Antibody variants against a bacterial DUF2442 domain-containing protein

Target, a DUF2442 domain-containing protein: MGILALSADERVRDVRVSEDTLMVDLMDGRTISVPLVWYPRLFGGTAKQRSNWKVCAAGYGIHWPDLDEDLSTEGLLRGAPAPARSARRLTIRSRQRRKAR

Starting antibody Fv, numbered sequentially along each chain: VH: QVQLVQSGAEVKKPGSSVKVSCKASGGTFSISFLSWVRQAPGQGLEYLGWIFINEGVTKYNEKFKGRVTITADKSTSTAYMELSSLRSEDTAVYYCARPGSSSDGDDNPFRYWGQGTMVTVSS VL: DVVMTQSPLSLPVTLGQPASISCRSSQSLLLGNGNSALYWFQQRPGQSPRRLIYKASNRASGVPDRFSGSGSGTDFTLKISRVEAEDVGVYYCMQDWDMPPTFGQGTKLEIK

In silico complex, binder last:
């Protein structure tokens, strides 16, 4: 599929996650790049878990089944913060890290 | 398992509004997308819109933009669909539906459906 | 809107025989990861729709293995290898590739 959009199309085309960055390519050719630390569940995941994403909500959502994290493209464009439940999961994960030591 | 339980049937006059509720139990409500779909008697299925409950972000079928409002209350795990300026052609069963969670193992955008709410618009 | 066209719209089938339902979209439903955003639902009389097939070919949990989906891009097929009495109802294909998601007209399966 070519990227020759003449108007906005905020549906997800592709998702890439690095050690520090979430990159979301939109159908209209724009790429959103955000710090991964904004999304504690993604930041705390393994590379395999981060790569296992699925598109949802008619292309306007991204779901990570291994990490139970959902994001919308509108939220990404607005710079929406991580959900309150993600802050609670971060606390649980910190306890898990201490246990593993 | 996730259950979606909707409010009861409603009879409305043309020009009024209806607000249908959808209460979720089981699974995680606050991080989910939730959709509303309707079915007129003897007809097929028609999509109204979705809400991403975590962020309160909505997107509507342009056919209903201006008349439909989808909201959610995280504290009660309840989503709402309000349809205004009702017409007789709005007579339908209204369904809420949501995708599976990470524990469900399938990636269906309408994994769980409510039981439906009949809304009848008559003069 | 993406138009979803099903055929046939009425499908009388003898018990134990196979059934096949075609669904065609007006646009390609391919996603960036190579899957098609095409779903099948069953609606038994008097009930809510229930999921059958996700992403064109994957059976949802709890769906009997006599149901299968195939196709990619624009042309899709739902098959029932041996029709049973409980399979009576209306079958819908749906796309979730673009807003709004749209459904086919439905195929009414009946035992003749």
């Amino acid at each position: 599929m070519g990227i020759l959009a003449l108007s906005a199309d905020e549906r997800v085309r592709d998702v890439r996650v690095s050690e520090d960055t979430l990159m979301v390519d939109l159908m209209d050719g724009r790429t959103i790049s955000v710090p991964l630390v904004w999304y504690p569940r993604l930041f705390g995941g393994t590379a395999k878990q981060r790569s296992n994403w699925k598109v949802c909500a008619a292309g306007y959502g991204i779901h990570w089944p291994d990490l139970d994290e959902d994001l919308s493209t509108e939220g990404l464009l607005r710079g929406a913060p991580a959900p309150a439940r993600s802050a609670r999961r971060l606390t649980i994960r910190s306890r898990q890290r201490r246990k593993a030591r | 398992q996730v259950q979606l339980v909707q409010s009861g049937a409603e009879v409305k006059k043309p020009g009024s509004s209806v607000k249908v509720s959808c209460k979720a139990s089981g699974g995680t409500f606050s991080i989910s997308f939730l959709s509303w779909v309707r079915q007129a008697p003897g007809q097929g299925l028609e999509y109204l819109g979705w809400i991403f409950i975590n962020e309160g972000v909505t997107k509507y079928n342009e056919k209903f933009k201006g008349r439909v409002t989808i909201t959610a209350d995280k504290s009660t795990s309840t989503a709402y669909m309000e349809l205004s300026s009702l017409r007789s052609e709005d007579t339908a069963v209204y369904y809420c539906a949501r995708p599976g969670s990470s524990s469900d193992g399938d990636d269906n955008p309408f994994r769980y459906w409510g039981q439906g709410t009949m809304v009848t618009v008559s003069s | 809107d993406v138009v979803m066209t099903q055929s046939p719209l009425s499908l009388p089938v003898t018990l134990g025989q196979p059934a096949s339902i075609s669904c065609r979209s007006s646009q390609s439903l391919l996603l960036g990861n190579g899957n098609s955003a095409l779903y099948w639902f069953q609606q038994r009389p008097g009930q809510s729709p229930r999921r059958l097939i996700y992403k064109a070919s994957n059976r949802a949990s709890g769906v009997p293995d006599r149901f299968s989906g195939s196709g990619s891009g624009t042309d899709f097929t739902l098959k029932i290898s041996r029709v049973e009495a409980e399979d009576v109802g209306v079958y819908y294909c749906m796309q979730d590739w673009d807003m709004p998601p749209t459904f086919g007209q439905g195929t009414k399966l009946e035992i003749k």

All structures and effects on binding here are a prediction model's plausible guesses, and none has been measured.

1. What happens when VH S102W in CDR-H3 is paired with VL M99T in CDR-L3? Result: predicted binding is greatly reduced. In the parent sequence, meaning the best design so far, VH Ser102 rests against target Pro65 and VL Met99 against target Ala58. The variant cannot be placed reliably on the target. Tryptophan may be too bulky or threonine too short, but the pair does not separate these possibilities, and neither is kept.

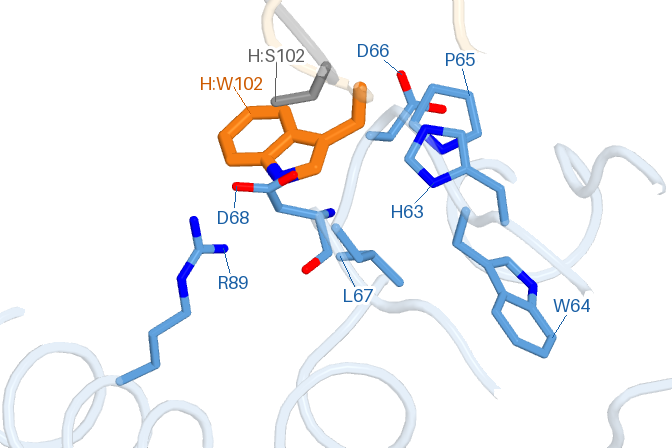
VH S102W overlaid on the parent pose near target Pro65 and Asp68, with the old side chain gray, the new one orange and target residues blue. Each close-up shows one of several predicted models, with close polar atoms joined by dashes; the discussion ignores those that don't recur across predictions.

2. How does VH I31Y in CDR-H1 fare? Result: predicted binding is essentially unchanged, and the parent sequence stays. VH Ile31 only grazes target Arg41, Asp68 and Asp70. The longer tyrosine lies against target Pro83 and Arg85 instead, with no evident benefit.

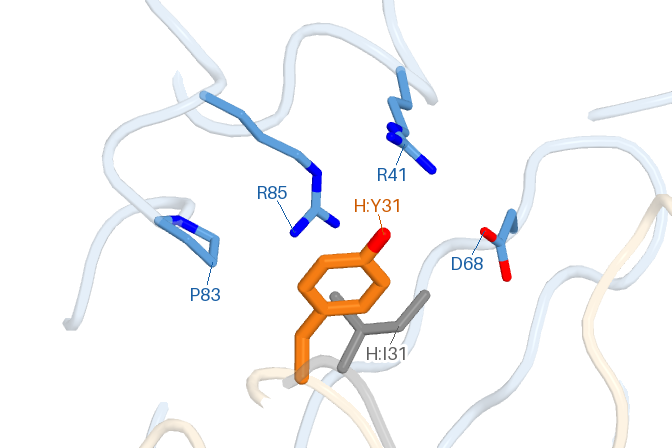
VH I31Y with target Arg41, Asp68, Pro83 and Arg85.

3. What about VH I31F in CDR-H1 together with VH G100A in CDR-H3? Result: the variant ranks about level with the parent sequence and is set aside. VH Phe31 merely brushes target Asp70, and VH Ala100, like the glycine before it, hardly reaches target His63. Little of the added hydrophobic surface meets the target.

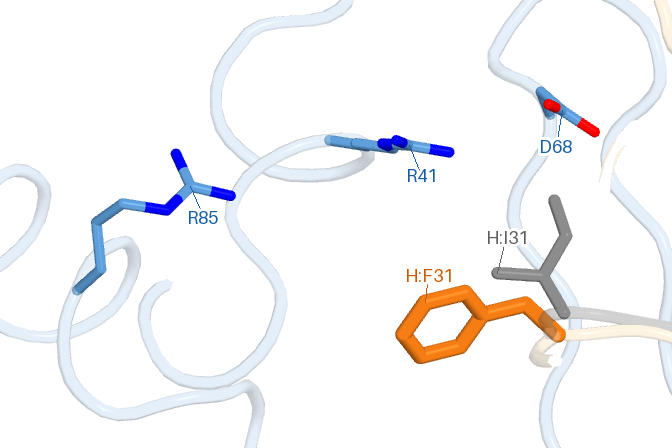
VH I31F with target Arg41, Asp68 and Arg85.

4. What does VH S102T do in CDR-H3? Result: it ranks worse and is dropped. Serine sits against target Pro65, whereas with threonine the model finds no dependable binding position. The extra methyl group may crowd this spot or alter the loop's shape, which would also fit the earlier tryptophan variant.

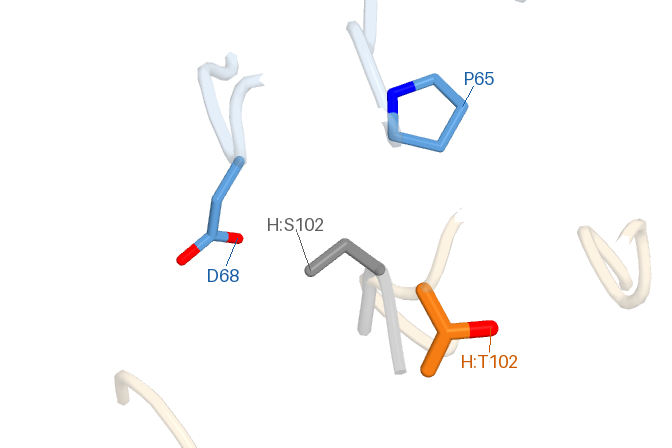
VH S102T with target Pro65 and Asp68.

5. How does the calculation treat VL G32S in CDR-L1? Result: it shows no real preference, so glycine stays. Serine turns a glancing contact with target Arg13 into closer packing and a hydrogen bond to its backbone. These contacts do not explain the lack of a gain.

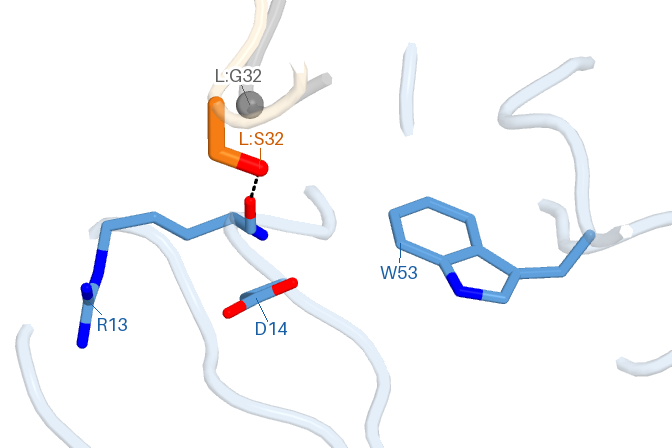
VL G32S with target Arg13, Asp14 and Trp53.

6. What follows from VH V57I in CDR-H2? Result: predicted binding is about the same, and valine is retained. Isoleucine preserves the contact with target Glu74 and also reaches Arg78, while VH Ser102 gains a backbone hydrogen bond to target Asp68. A little more hydrocarbon beside charged residues may be worth little.

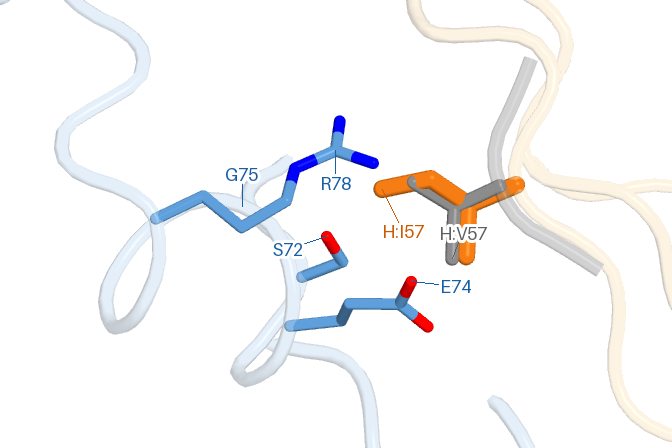
VH V57I with target Ser72, Glu74 and Arg78.

7. What is the effect of VH K59W, also in CDR-H2? Result: the variant is a much poorer predicted binder and is discarded. Lysine lies along target Tyr60, but with tryptophan the whole pose becomes uncertain. A slender, flexible chain probably fits beside that ring where a rigid indole cannot.

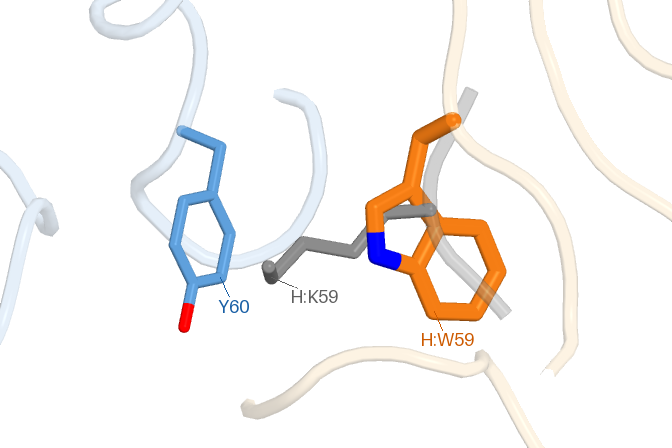
VH K59W with target Tyr60.

8. How do VH I31Y and VH S32R fare together in CDR-H1? Result: predicted binding is improved, and both substitutions enter the parent sequence. VH Ser32 scarcely reached target Asp70, whereas arginine forms a salt bridge with target Asp68. VH Tyr31 gives up isoleucine's faint contacts and makes no lasting ones. Since I31Y alone was neutral, the likely source of the gain is the long, positive side chain meeting an acidic patch, though tyrosine may assist.

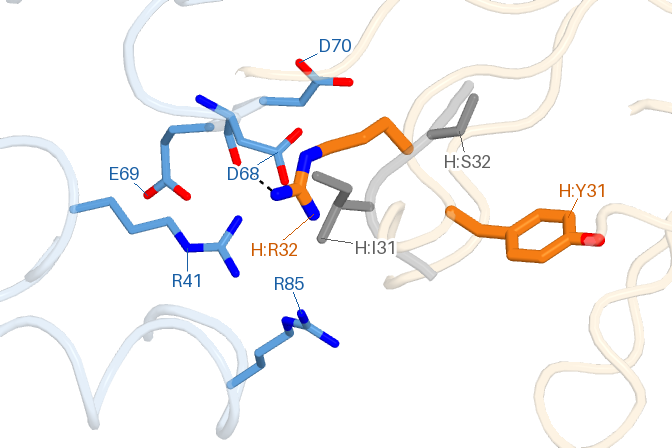
VH I31Y and S32R with target Arg41, Asp68, Glu69 and Asp70.

9. What does VL D96V do in CDR-L3? Result: it is strongly disfavored by the calculation, so aspartate stays. VL Asp96 hydrogen-bonds to the backbone of target Ala57 and Ala58. A valine side chain cannot make such bonds, which plausibly explains why no trustworthy pose emerges.

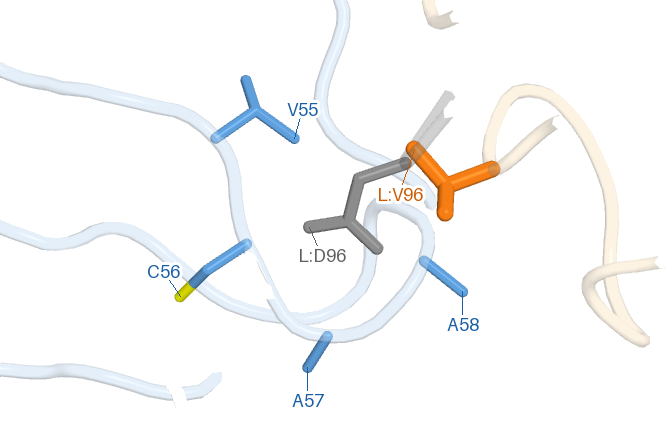
VL D96V with target Cys56, Ala57 and Ala58.

10. Where does VH N108G in CDR-H3 rank? Result: roughly alongside the parent sequence, which is kept. Neither asparagine nor glycine holds a steady contact with the target, so removing the side chain appears to cost little.

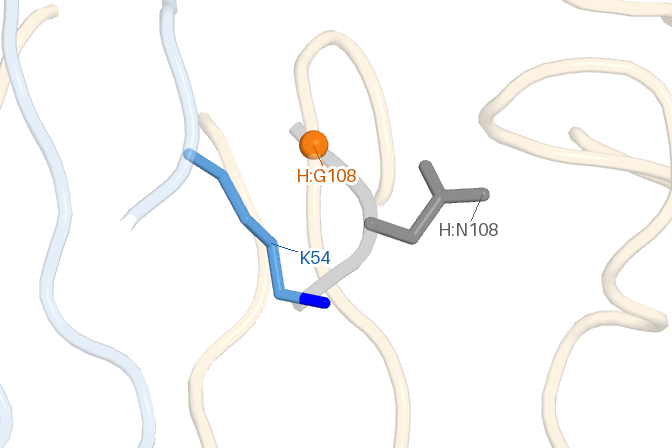
VH N108G with target Lys54.

11. What comes of combining VL N33I in CDR-L1 with VL M99I in CDR-L3? Result: predicted binding is far weaker, and neither is carried forward. In the parent sequence, VL Asn33 leans on target Trp53 and VL Met99 on target Ala58. The variant has no well-defined placement. Isoleucine branches close to the backbone and could fit poorly at either site, so the loss cannot be assigned to one.

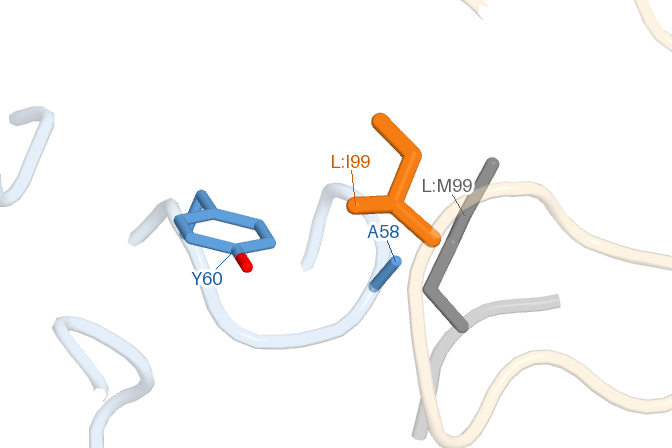
VL M99I with target Ala58 and Tyr60.

12. What happens with VH F33L in CDR-H1? Result: it ranks far better and joins the parent sequence. Phenylalanine covered target Cys56, Ala57, Gly61, Asp70 and Ser72, with a backbone hydrogen bond to Asp70, while leucine touches only Ala57. However, VH Phe52 now meets target Cys56 and Ala57, and VH Arg32 reaches target His63. The smaller side chain may let these neighbors settle more snugly. Contacts explain the gain only partly, since VH Trp50 loses its hydrogen bond to target Ala57, VH Glu55 its salt bridge with target Arg78, and VH Asp107 its packing against target Lys54.

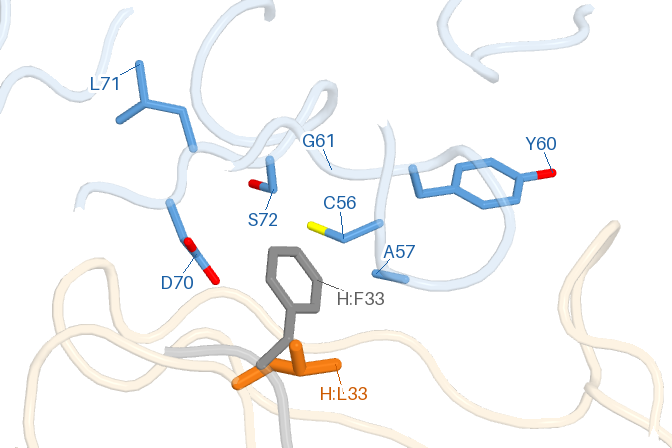
VH F33L with target Cys56, Ala57, Gly61, Asp70 and Ser72.

13. How does VH F52W in CDR-H2 compare? Result: predicted binding is sharply reduced, and phenylalanine remains. Tryptophan still touches target Ala57, Gly61, Asp70 and Ser72 but loses Cys56 and Leu71. The backbone hydrogen bond from VL Trp97 to target Arg11 also disappears. The larger ring probably cannot seat as closely.

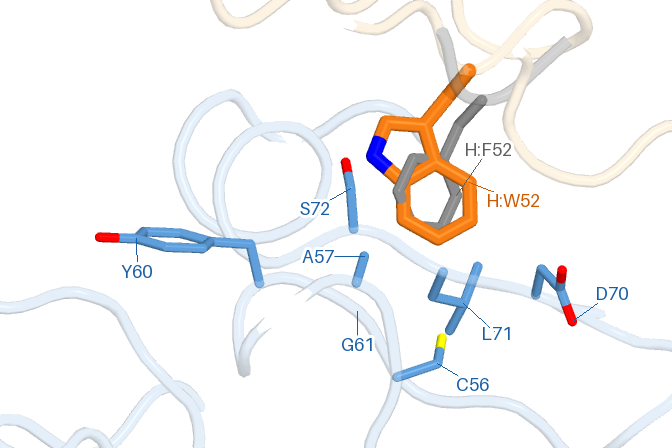
VH F52W with target Cys56, Ala57, Gly61, Asp70, Leu71 and Ser72.

14. What about VH R32T in CDR-H1 with VL M99V in CDR-L3? Result: the pair ranks far worse and is left behind. VH Arg32 lay against target His63 and formed a salt bridge with Asp70, whereas threonine just skims target Ala57. Valine retains only a trace of methionine's contact with target Tyr60. The antibody shifts, bringing VH Tyr31 onto target His63 and Asp70 but breaking the links from VH Lys59, Ser102 and Asp107 to target Tyr60, Pro65 and Lys54, respectively. Lost charge, lost reach or both could be responsible.

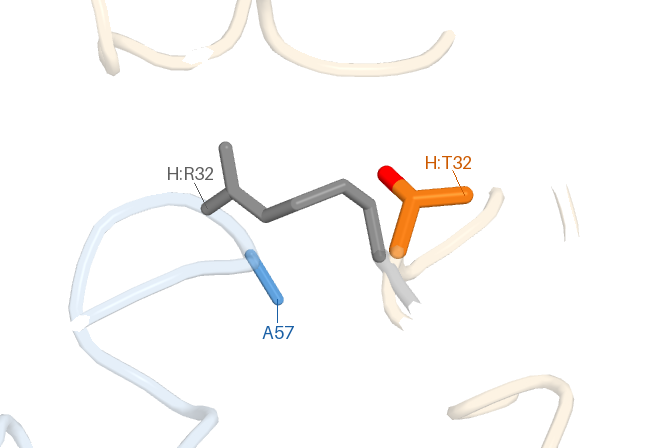
VH R32T near target Ala57, with the parent overlaid on the variant's pose.

15. What is the effect of VL M99F in CDR-L3? Result: the variant is a better predicted binder and becomes the parent sequence. Both side chains contact target Tyr60, but an aromatic ring may pair with it more effectively. Elsewhere, VH Thr28 gains a hydrogen bond to target Asp68, and VH Tyr31 meets target Glu69 and bonds backbone to backbone with Asp70. VH Phe52 leaves target Cys56, and VL Trp97 loses its hydrogen bond to target Arg11. Part of the benefit may therefore come from adjustments across the interface.

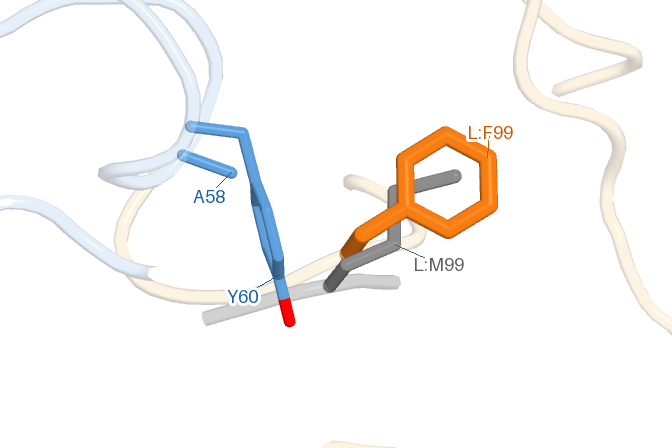
VL M99F with target Ala58 and Tyr60.

The best design overall carries VH I31Y, S32R and F33L with VL M99F, and ranks far better than the start: VH: QVQLVQSGAEVKKPGSSVKVSCKASGGTFSYRLLSWVRQAPGQGLEYLGWIFINEGVTKYNEKFKGRVTITADKSTSTAYMELSSLRSEDTAVYYCARPGSSSDGDDNPFRYWGQGTMVTVSS VL: DVVMTQSPLSLPVTLGQPASISCRSSQSLLLGNGNSALYWFQQRPGQSPRRLIYKASNRASGVPDRFSGSGSGTDFTLKISRVEAEDVGVYYCMQDWDFPPTFGQGTKLEIK

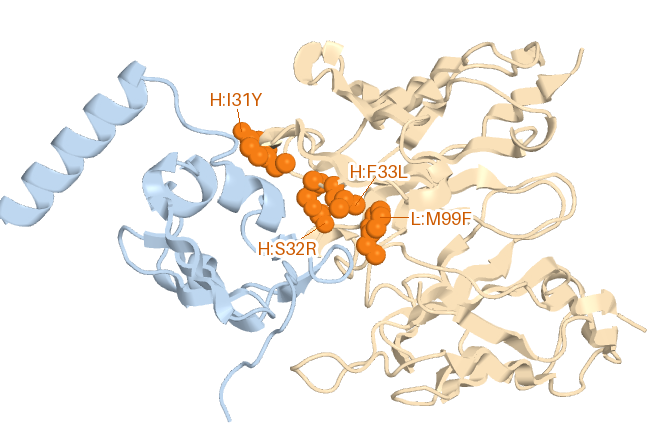
The final complex, with the target pale blue, the antibody pale orange and the side chains that differ from the start as orange spheres.

What does this target want from a binder? The predictions favor a long, positive side chain at VH 32, where arginine pairs with target Asp68 and Asp70, and leucine over phenylalanine at VH 33. The backbones of VH Tyr31 and Leu33 also hydrogen-bond to target Asp70. Aromatic rings suit the neighboring surface: VH Phe52 spans target Ala57, Gly61 and Asp70 to Ser72, while VH Trp50 and VL Phe99 join the flexible VH Lys59 around target Tyr60.

Polar side chains complete the modelled interface. The calculation favors keeping VL Asp96 and the small VH Ser102, which bond to the target backbone at Ala58 and Pro65. VH Glu55, VH Asp107 and VL Asp98 engage target Ser72, Lys54 and Arg11, respectively, though no trial tests them.

The predictions disfavor tryptophan at VH 52 or 59, added bulk at VH 102 and valine at VL 96. Threonine, isoleucine and valine at VL 99 are also suspect, although each appears only alongside another substitution. Extra contacts at VL 32 or VH 57 bring no predicted gain, suggesting that fit and matching charge matter more here than simply touching more of the target.